The binder covers a patch of the ribosomal silencing factor RsfS where a helical stretch rich in tyrosine and phenylalanine meets several strands and neighbouring loops. Aromatic and aliphatic side chains share this surface with a few acidic ones.

Target sequence: MLKTEQVVNKIIEALEDNKAHRIVKIDLRKIENCFCSFFVICHGTSGTHIAGLTDAVEEKVREDLDERPFHIEGLNAAQWVVVDYGDIVVHIFEKELRDYYQLEDFWADAQITEIAGEPEMLTYSGYHTTNGTN

Starting nanobody: QVQLQESGGGLVQAGGSLRLSCAASERLSSLLSVGWYRQAPGKEREFVATINGNGRPLYADSVKGRFTISRDNAKNTVYLQMNSLKPEDTAVYYCAAERLGRSGLDYYWGQGTQVTVSS

Predicted structure:
Amino acid sequence: MLKTEQVVNKIIEALEDNKAHRIVKIDLRKIENCFCSFFVICHGTSGTHIAGLTDAVEEKVREDLDERPFHIEGLNAAQWVVVDYGDIVVHIFEKELRDYYQLEDFWADAQITEIAGEPEMLTYSGYHTTNGTN
Amino acid sequence: QVQLQESGGGLVQAGGSLRLSCAASERLSSLLSVGWYRQAPGKEREFVATINGNGRPLYADSVKGRFTISRDNAKNTVYLQMNSLKPEDTAVYYCAAERLGRSGLDYYWGQGTQVTVSS
């Protein structure tokens, strides 16, 4: 398993363990002119939860893989936190901002996996038909 | 990296209309949003309107119902149609774009265009 994929899996593990909502992995490796290989997108229920998710990701990835982010942006307001691991960028939103930007739909041609099952292609409506395919 | 060029400003009487244009140096579809901010003398720059990559607009309360933001992807241009203009709309209007970078949002600004509404 590539180091990048190990880091992605650890990020997702930390988010799951801390009850992040609707964790989505976006594989950008086939998209031309992308600045990274993976997005991980989720949302939290409050600024405190979002900050806690950020801390949990940073701690787990550091402890288990000895990797640190290059930069963390947005933590003061905790409405949209970006954790930059270079080839992986983690987006931790409040729900309202996630619904506004809809980053998943911006990358409609990318492979998108909701973390509860196998990779899922976007439907024509942008709705995942296999909700709960755990 | 993203260059923005505003046009369409000028002097107009109260109740009149203007249409501002913002031409972008890259495809609008590669930007998370493009919008307008304004700054009156002695005041801080304030949000006016934005349109995201999916075509969803957002407006400041002070301009709702009077201003309409739109985009033309073929021309890489965003428009602000300003109707029922009031003297308090007098300001320099700046086009701004949000681009998703690895550290979050990168912001790009145009040079601004003057809008003056006379009573």

The structures and binding effects described here are plausible, but all are computed and none is measured. Residues are numbered sequentially along each chain, without an antibody scheme. Each mutant is made from, and compared with, the best design so far, called the template.

## Mutant 1: position 102

In the binder's CDR3, the substitution is arginine 102 to tyrosine. The starting design cannot be placed reliably on the target, so the arginine has no assignable partners. Predicted binding is reduced, and arginine stays. The mutant's placement is also uncertain, leaving no contacts to explain the result.

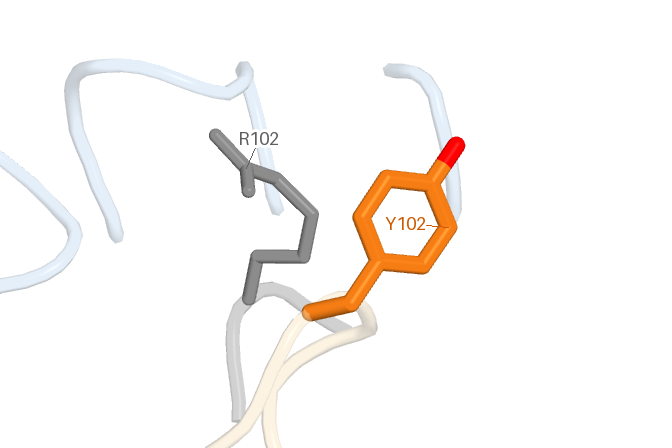
Arginine 102 to tyrosine, with the old binder laid onto the new pose, the old side chain gray and the new one orange; target residues, blue elsewhere, are too distant to appear. Only one of the repeated predictions is pictured each time, with dashes for its possible hydrogen bonds; the text follows the consensus of the predictions, so the two can differ.

## Mutant 2: position 53

CDR2 changes from glycine 53 to arginine, again with no dependable starting contacts. Computed binding goes up, and this becomes the template. Arg53 hydrogen-bonds to the backbone of target Gln102 and rests against target Phe106. A long side chain offers both a polar tip and a packing surface, which probably helps settle the binder in place.

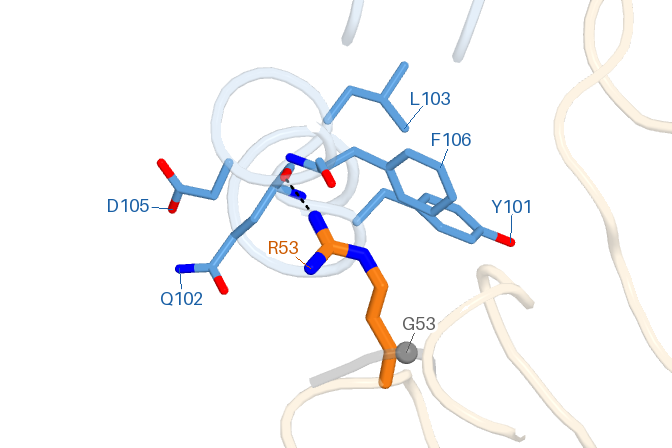
Glycine 53 to arginine, with target Tyr101, Gln102, Leu103, Asp105 and Phe106.

## Mutant 3: position 56

Next is arginine 56 to isoleucine, at a CDR2 residue that only grazes target Asp99 and Tyr100. Predicted binding is essentially unchanged, so the template keeps arginine. Isoleucine still brushes Tyr100, suggesting that neither side chain contributes much here.

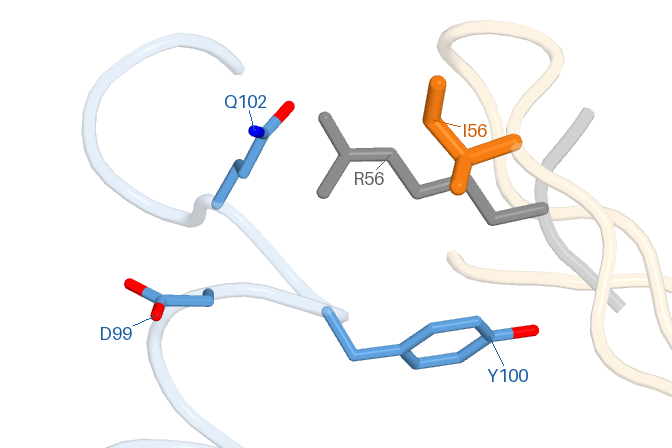
Arginine 56 to isoleucine, near target Asp99, Tyr100 and Gln102.

## Mutant 4: positions 54 and 105

This mutant pairs asparagine 54 to proline in CDR2 with leucine 105 to tyrosine in CDR3. The asparagine hydrogen-bonds to target Gln102, and the leucine lies against target Trp80. The pair is disfavored by the calculation and dropped. Proline loses the hydrogen bond, tyrosine still meets Trp80, and binder Leu32 loses its packing against target Leu103. Either substitution could be responsible.

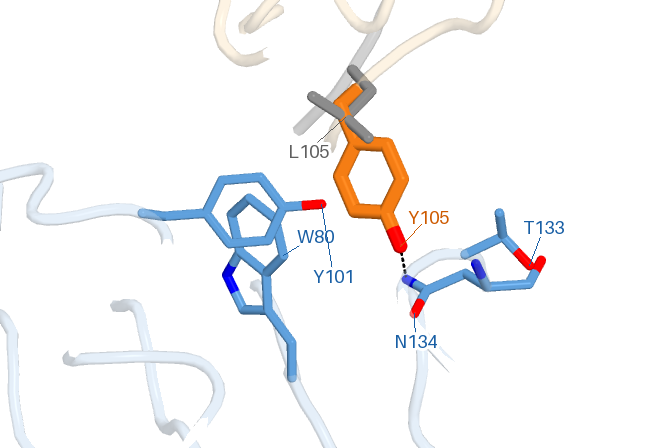
Leucine 105 to tyrosine, with target Trp80, Tyr101, Thr133 and Asn134.

## Mutant 5: position 33

In CDR1, serine 33 to alanine alters a residue in faint contact with target Tyr100. The substitution is expected to help greatly and is carried forward. Alanine only skims target Tyr101, and binder Glu98 stops packing against that ring, so the contacts do not explain the gain. Possibly a small nonpolar group suits this spot better than a hydroxyl, which needs a partner when shielded from water.

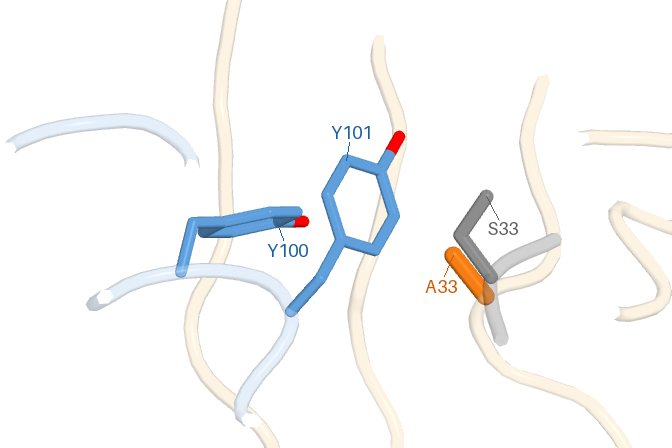
Serine 33 to alanine, beside target Tyr100 and Tyr101.

## Mutant 6: position 30

Also in CDR1 is serine 30 to isoleucine, where the serine just reaches target Phe106. Computed binding stays about level, and serine is retained. Isoleucine makes the same marginal contact, as might be expected at the rim of an interface. Elsewhere, binder Thr50 trades packing for a hydrogen bond with target Tyr100, and binder Arg53 gains one to the backbone of target Asp105.

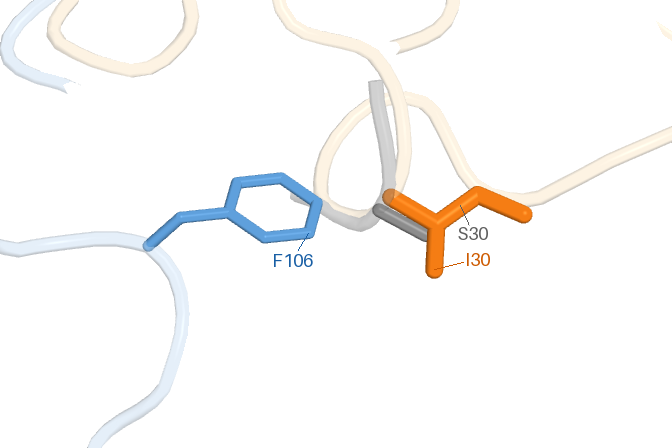
Serine 30 to isoleucine, with target Phe106.

## Mutant 7: position 105

Here the binder changes leucine 105 to methionine, replacing a side chain nestled against target Trp80 and Tyr101. This is expected to reduce affinity, so leucine remains. Methionine touches the same rings, so the difference may lie in shape: branched leucine could fit more snugly and has less flexibility to lose on binding.

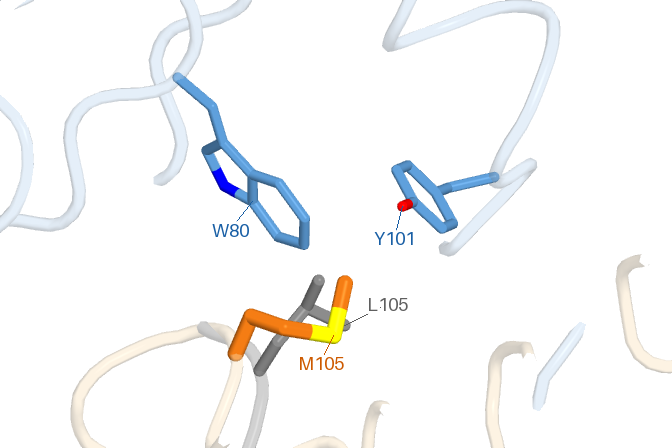
Leucine 105 to methionine, next to target Trp80 and Tyr101.

## Mutant 8: positions 58 and 101

Leucine 58 to valine in CDR2 comes with glycine 101 to serine in CDR3. The leucine sits against target Tyr100, while the glycine grazes target Phe35. Predicted binding is improved, and both substitutions enter the template. Each new residue keeps its predecessor's contact, leaving the cause unclear. Valine might fit better or serine might stiffen the loop, but neither is tested alone.

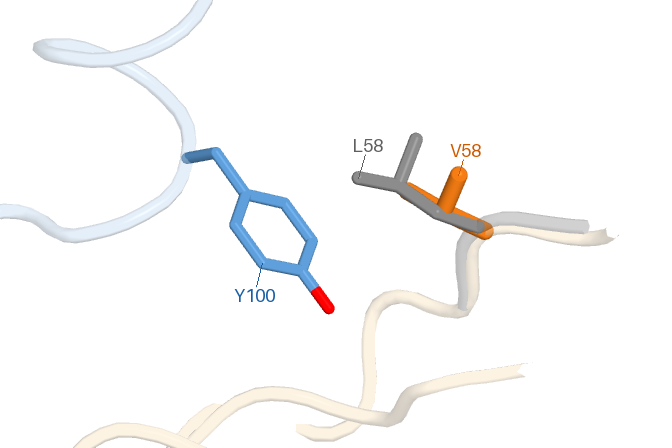
Leucine 58 to valine, beside target Tyr100.

## Mutant 9: position 53

Arginine 53 to valine replaces the binder residue that bonds to the target's Gln102 backbone and leans on its Phe106. Computed binding goes down, and arginine is kept. Valine preserves the packing but loses the hydrogen bond. The backbones of binder Asn52 and Arg56 also lose their bonds to target Tyr100, although binder Leu100 picks up target Trp80. With both glycine and valine trailing arginine, reach and hydrogen bonding appear to matter here.

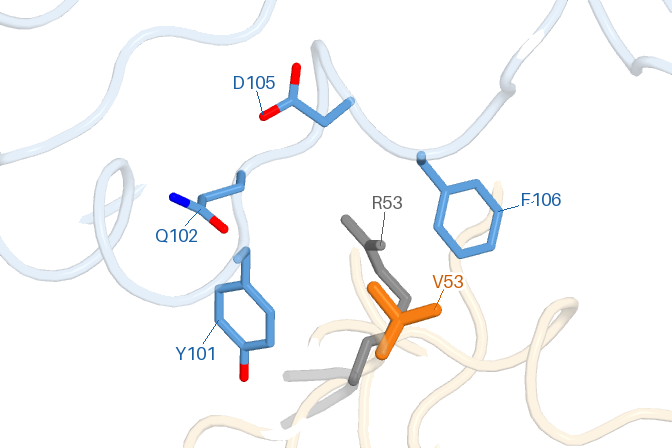
Arginine 53 to valine, with target Tyr101, Gln102, Asp105 and Phe106.

## Mutant 10: position 100

The CDR3 substitution leucine 100 to isoleucine falls in a hydrophobic cluster of target Phe35, Phe39, Leu103, Phe106 and Trp107. The calculation shows no clear preference, and the template stands. Isoleucine exchanges Phe106 for target Trp80 and keeps the rest, so the cluster seems to accept either isomer.

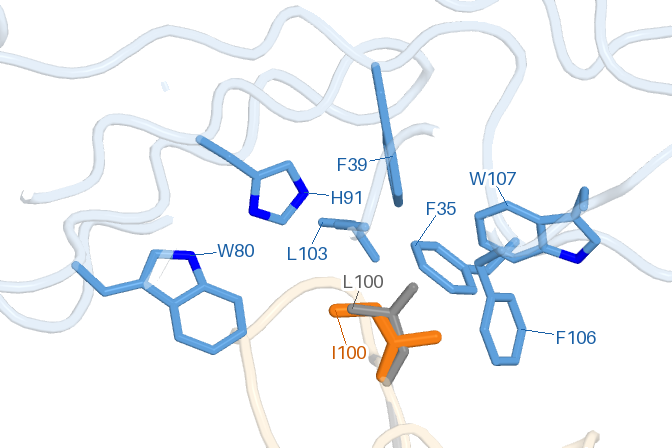
Leucine 100 to isoleucine, among target Phe35, Phe39, Trp80, His91, Leu103, Phe106 and Trp107.

## Mutant 11: position 105

Leucine 105 to tryptophan revisits the binder's contact with target Trp80 and Tyr101. Predicted binding is sharply reduced, and the mutant is discarded. Tryptophan lies against target Glu73, Trp80 and Val82 but gives up Tyr101. Binder Glu98 gains packing with that tyrosine, while binder Leu32 loses target Leu103. The bulky ring probably disturbs the local fit, and the tyrosine and methionine mutants are likewise consistent with a preference for leucine's compact shape.

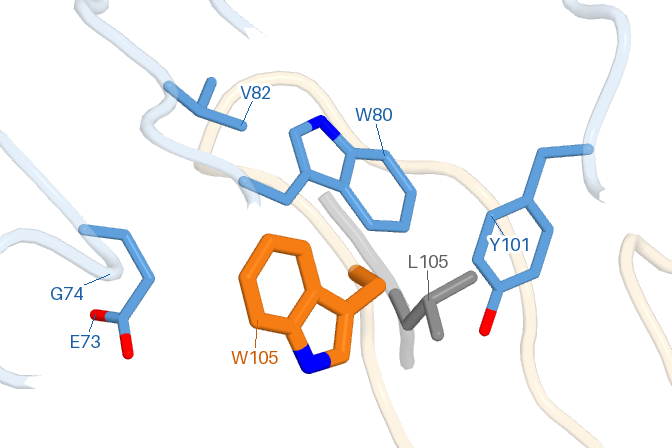
Leucine 105 to tryptophan, with target Glu73, Gly74, Trp80, Val82 and Tyr101.

## Mutant 12: positions 30 and 52

Serine 30 to glycine in CDR1 accompanies asparagine 52 to tyrosine in CDR2. The serine lightly touches target Phe106. The asparagine packs against target Tyr100, with hydrogen bonds involving each residue's backbone. Together the substitutions are expected to hurt badly, and neither is kept. The binder no longer has a trustworthy modelled position. Disruption around Tyr100 is the likelier cause, though glycine could also loosen CDR1.

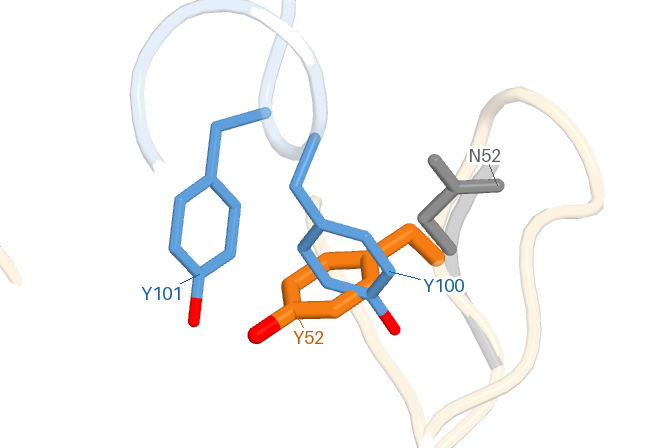
Asparagine 52 to tyrosine, with the mutant laid onto the template's pose near target Tyr100 and Tyr101.

## Mutant 13: positions 52 and 103

Now asparagine 52 to leucine is combined with serine 103 to glycine. The binder's asparagine is hydrogen-bonded to target Tyr100, and the CDR3 serine skirts target His71, Glu73 and Val82. Computed binding goes down steeply, leaving the template as it is.

Leucine packs against Tyr100 without the hydrogen bonds, and glycine no longer reaches His71. Other contacts shift: binder Arg53 gains a bond to the target's Phe106 backbone, binder Arg56 rearranges its bond to Tyr100, and binder Leu100 swaps target Trp107 for Trp80. Both mutants lacking Asn52 fare poorly, which suggests its polar contacts matter, though neither isolates it.

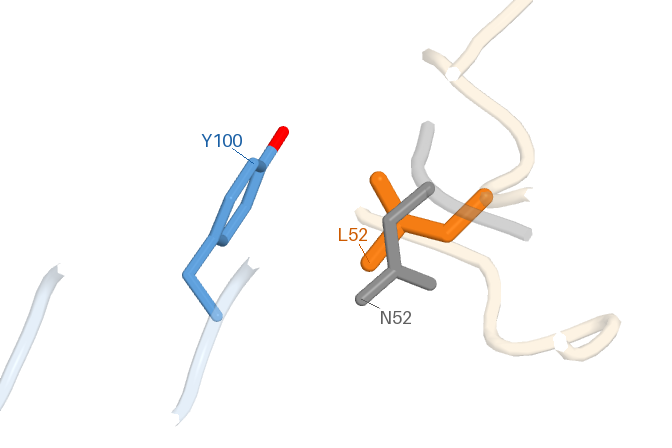
Asparagine 52 to leucine, beside target Tyr100.

## Mutant 14: position 98

In CDR3, glutamate 98 to tryptophan replaces a hydrogen-bond partner of target Tyr101. The calculation strongly disfavors it, so glutamate stays. No reliable arrangement of the complex emerges. Plausibly, the large ring crowds the interface while removing an acceptor for the tyrosine hydroxyl.

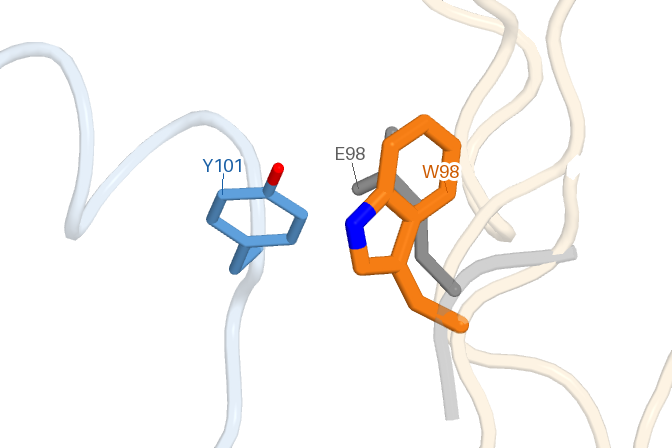
Glutamate 98 to tryptophan, with the mutant laid onto the template's pose near target Tyr101.

## Mutant 15: position 32

Leucine 32 to isoleucine alters a CDR1 side chain resting on target Tyr101, Leu103 and Phe106. It is expected to reduce affinity markedly and is not adopted. Isoleucine keeps the aromatic contacts but loses Leu103. Branching closer to the backbone probably changes how the side chain fills this space, even though its size is the same.

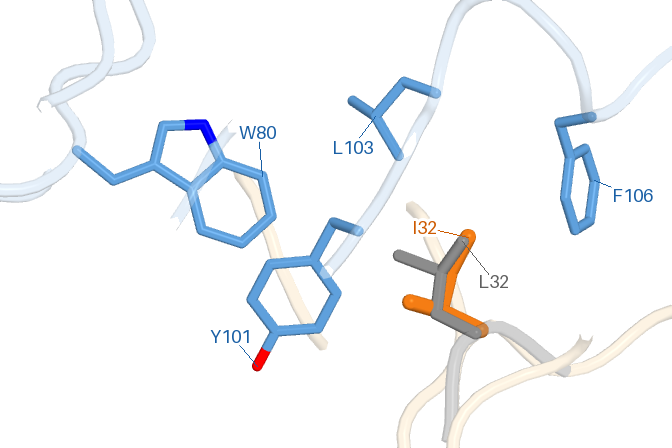
Leucine 32 to isoleucine, with target Trp80, Tyr101, Leu103 and Phe106.

## The resulting design

The best design overall is mutant 8, with predicted binding far above that of the start and a confidently modelled interface. It carries serine 33 to alanine, glycine 53 to arginine, leucine 58 to valine and glycine 101 to serine.

Final sequence: QVQLQESGGGLVQAGGSLRLSCAASERLSSLLAVGWYRQAPGKEREFVATINRNGRPVYADSVKGRFTISRDNAKNTVYLQMNSLKPEDTAVYYCAAERLSRSGLDYYWGQGTQVTVSS

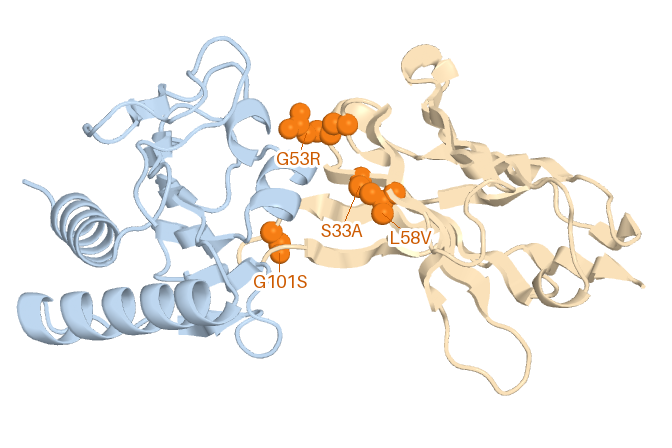
The whole final complex, with the target pale blue, the binder pale orange and the side chains that differ from the start as orange spheres.

Against this target's hydrophobic surface, the predictions favor aliphatic side chains of particular shapes. They prefer leucine at binder position 32, against target Tyr101, Leu103 and Phe106, and at binder position 105, against target Trp80 and Tyr101. Binder position 100 takes leucine or isoleucine. Alanine is strongly favored over serine at 33, while Val58 and Ser101 are supported only as a pair.

Around that core, the predictions favor keeping polar partners: binder Asn52 for target Tyr100, binder Glu98 for target Tyr101, and binder Arg53 for the target's Gln102 backbone. In the final model, binder Thr50 and the Arg56 backbone also bond to target Tyr100, binder Asn54 bonds to target Gln102, and binder Arg102 forms a salt bridge with target Asp84.

The calculations argue against hydrophobic replacements for the binder's polar residues at 53, 98, 102 and probably 52. They also disfavor methionine or a bulky ring at 105, and even the modest change to isoleucine at 32.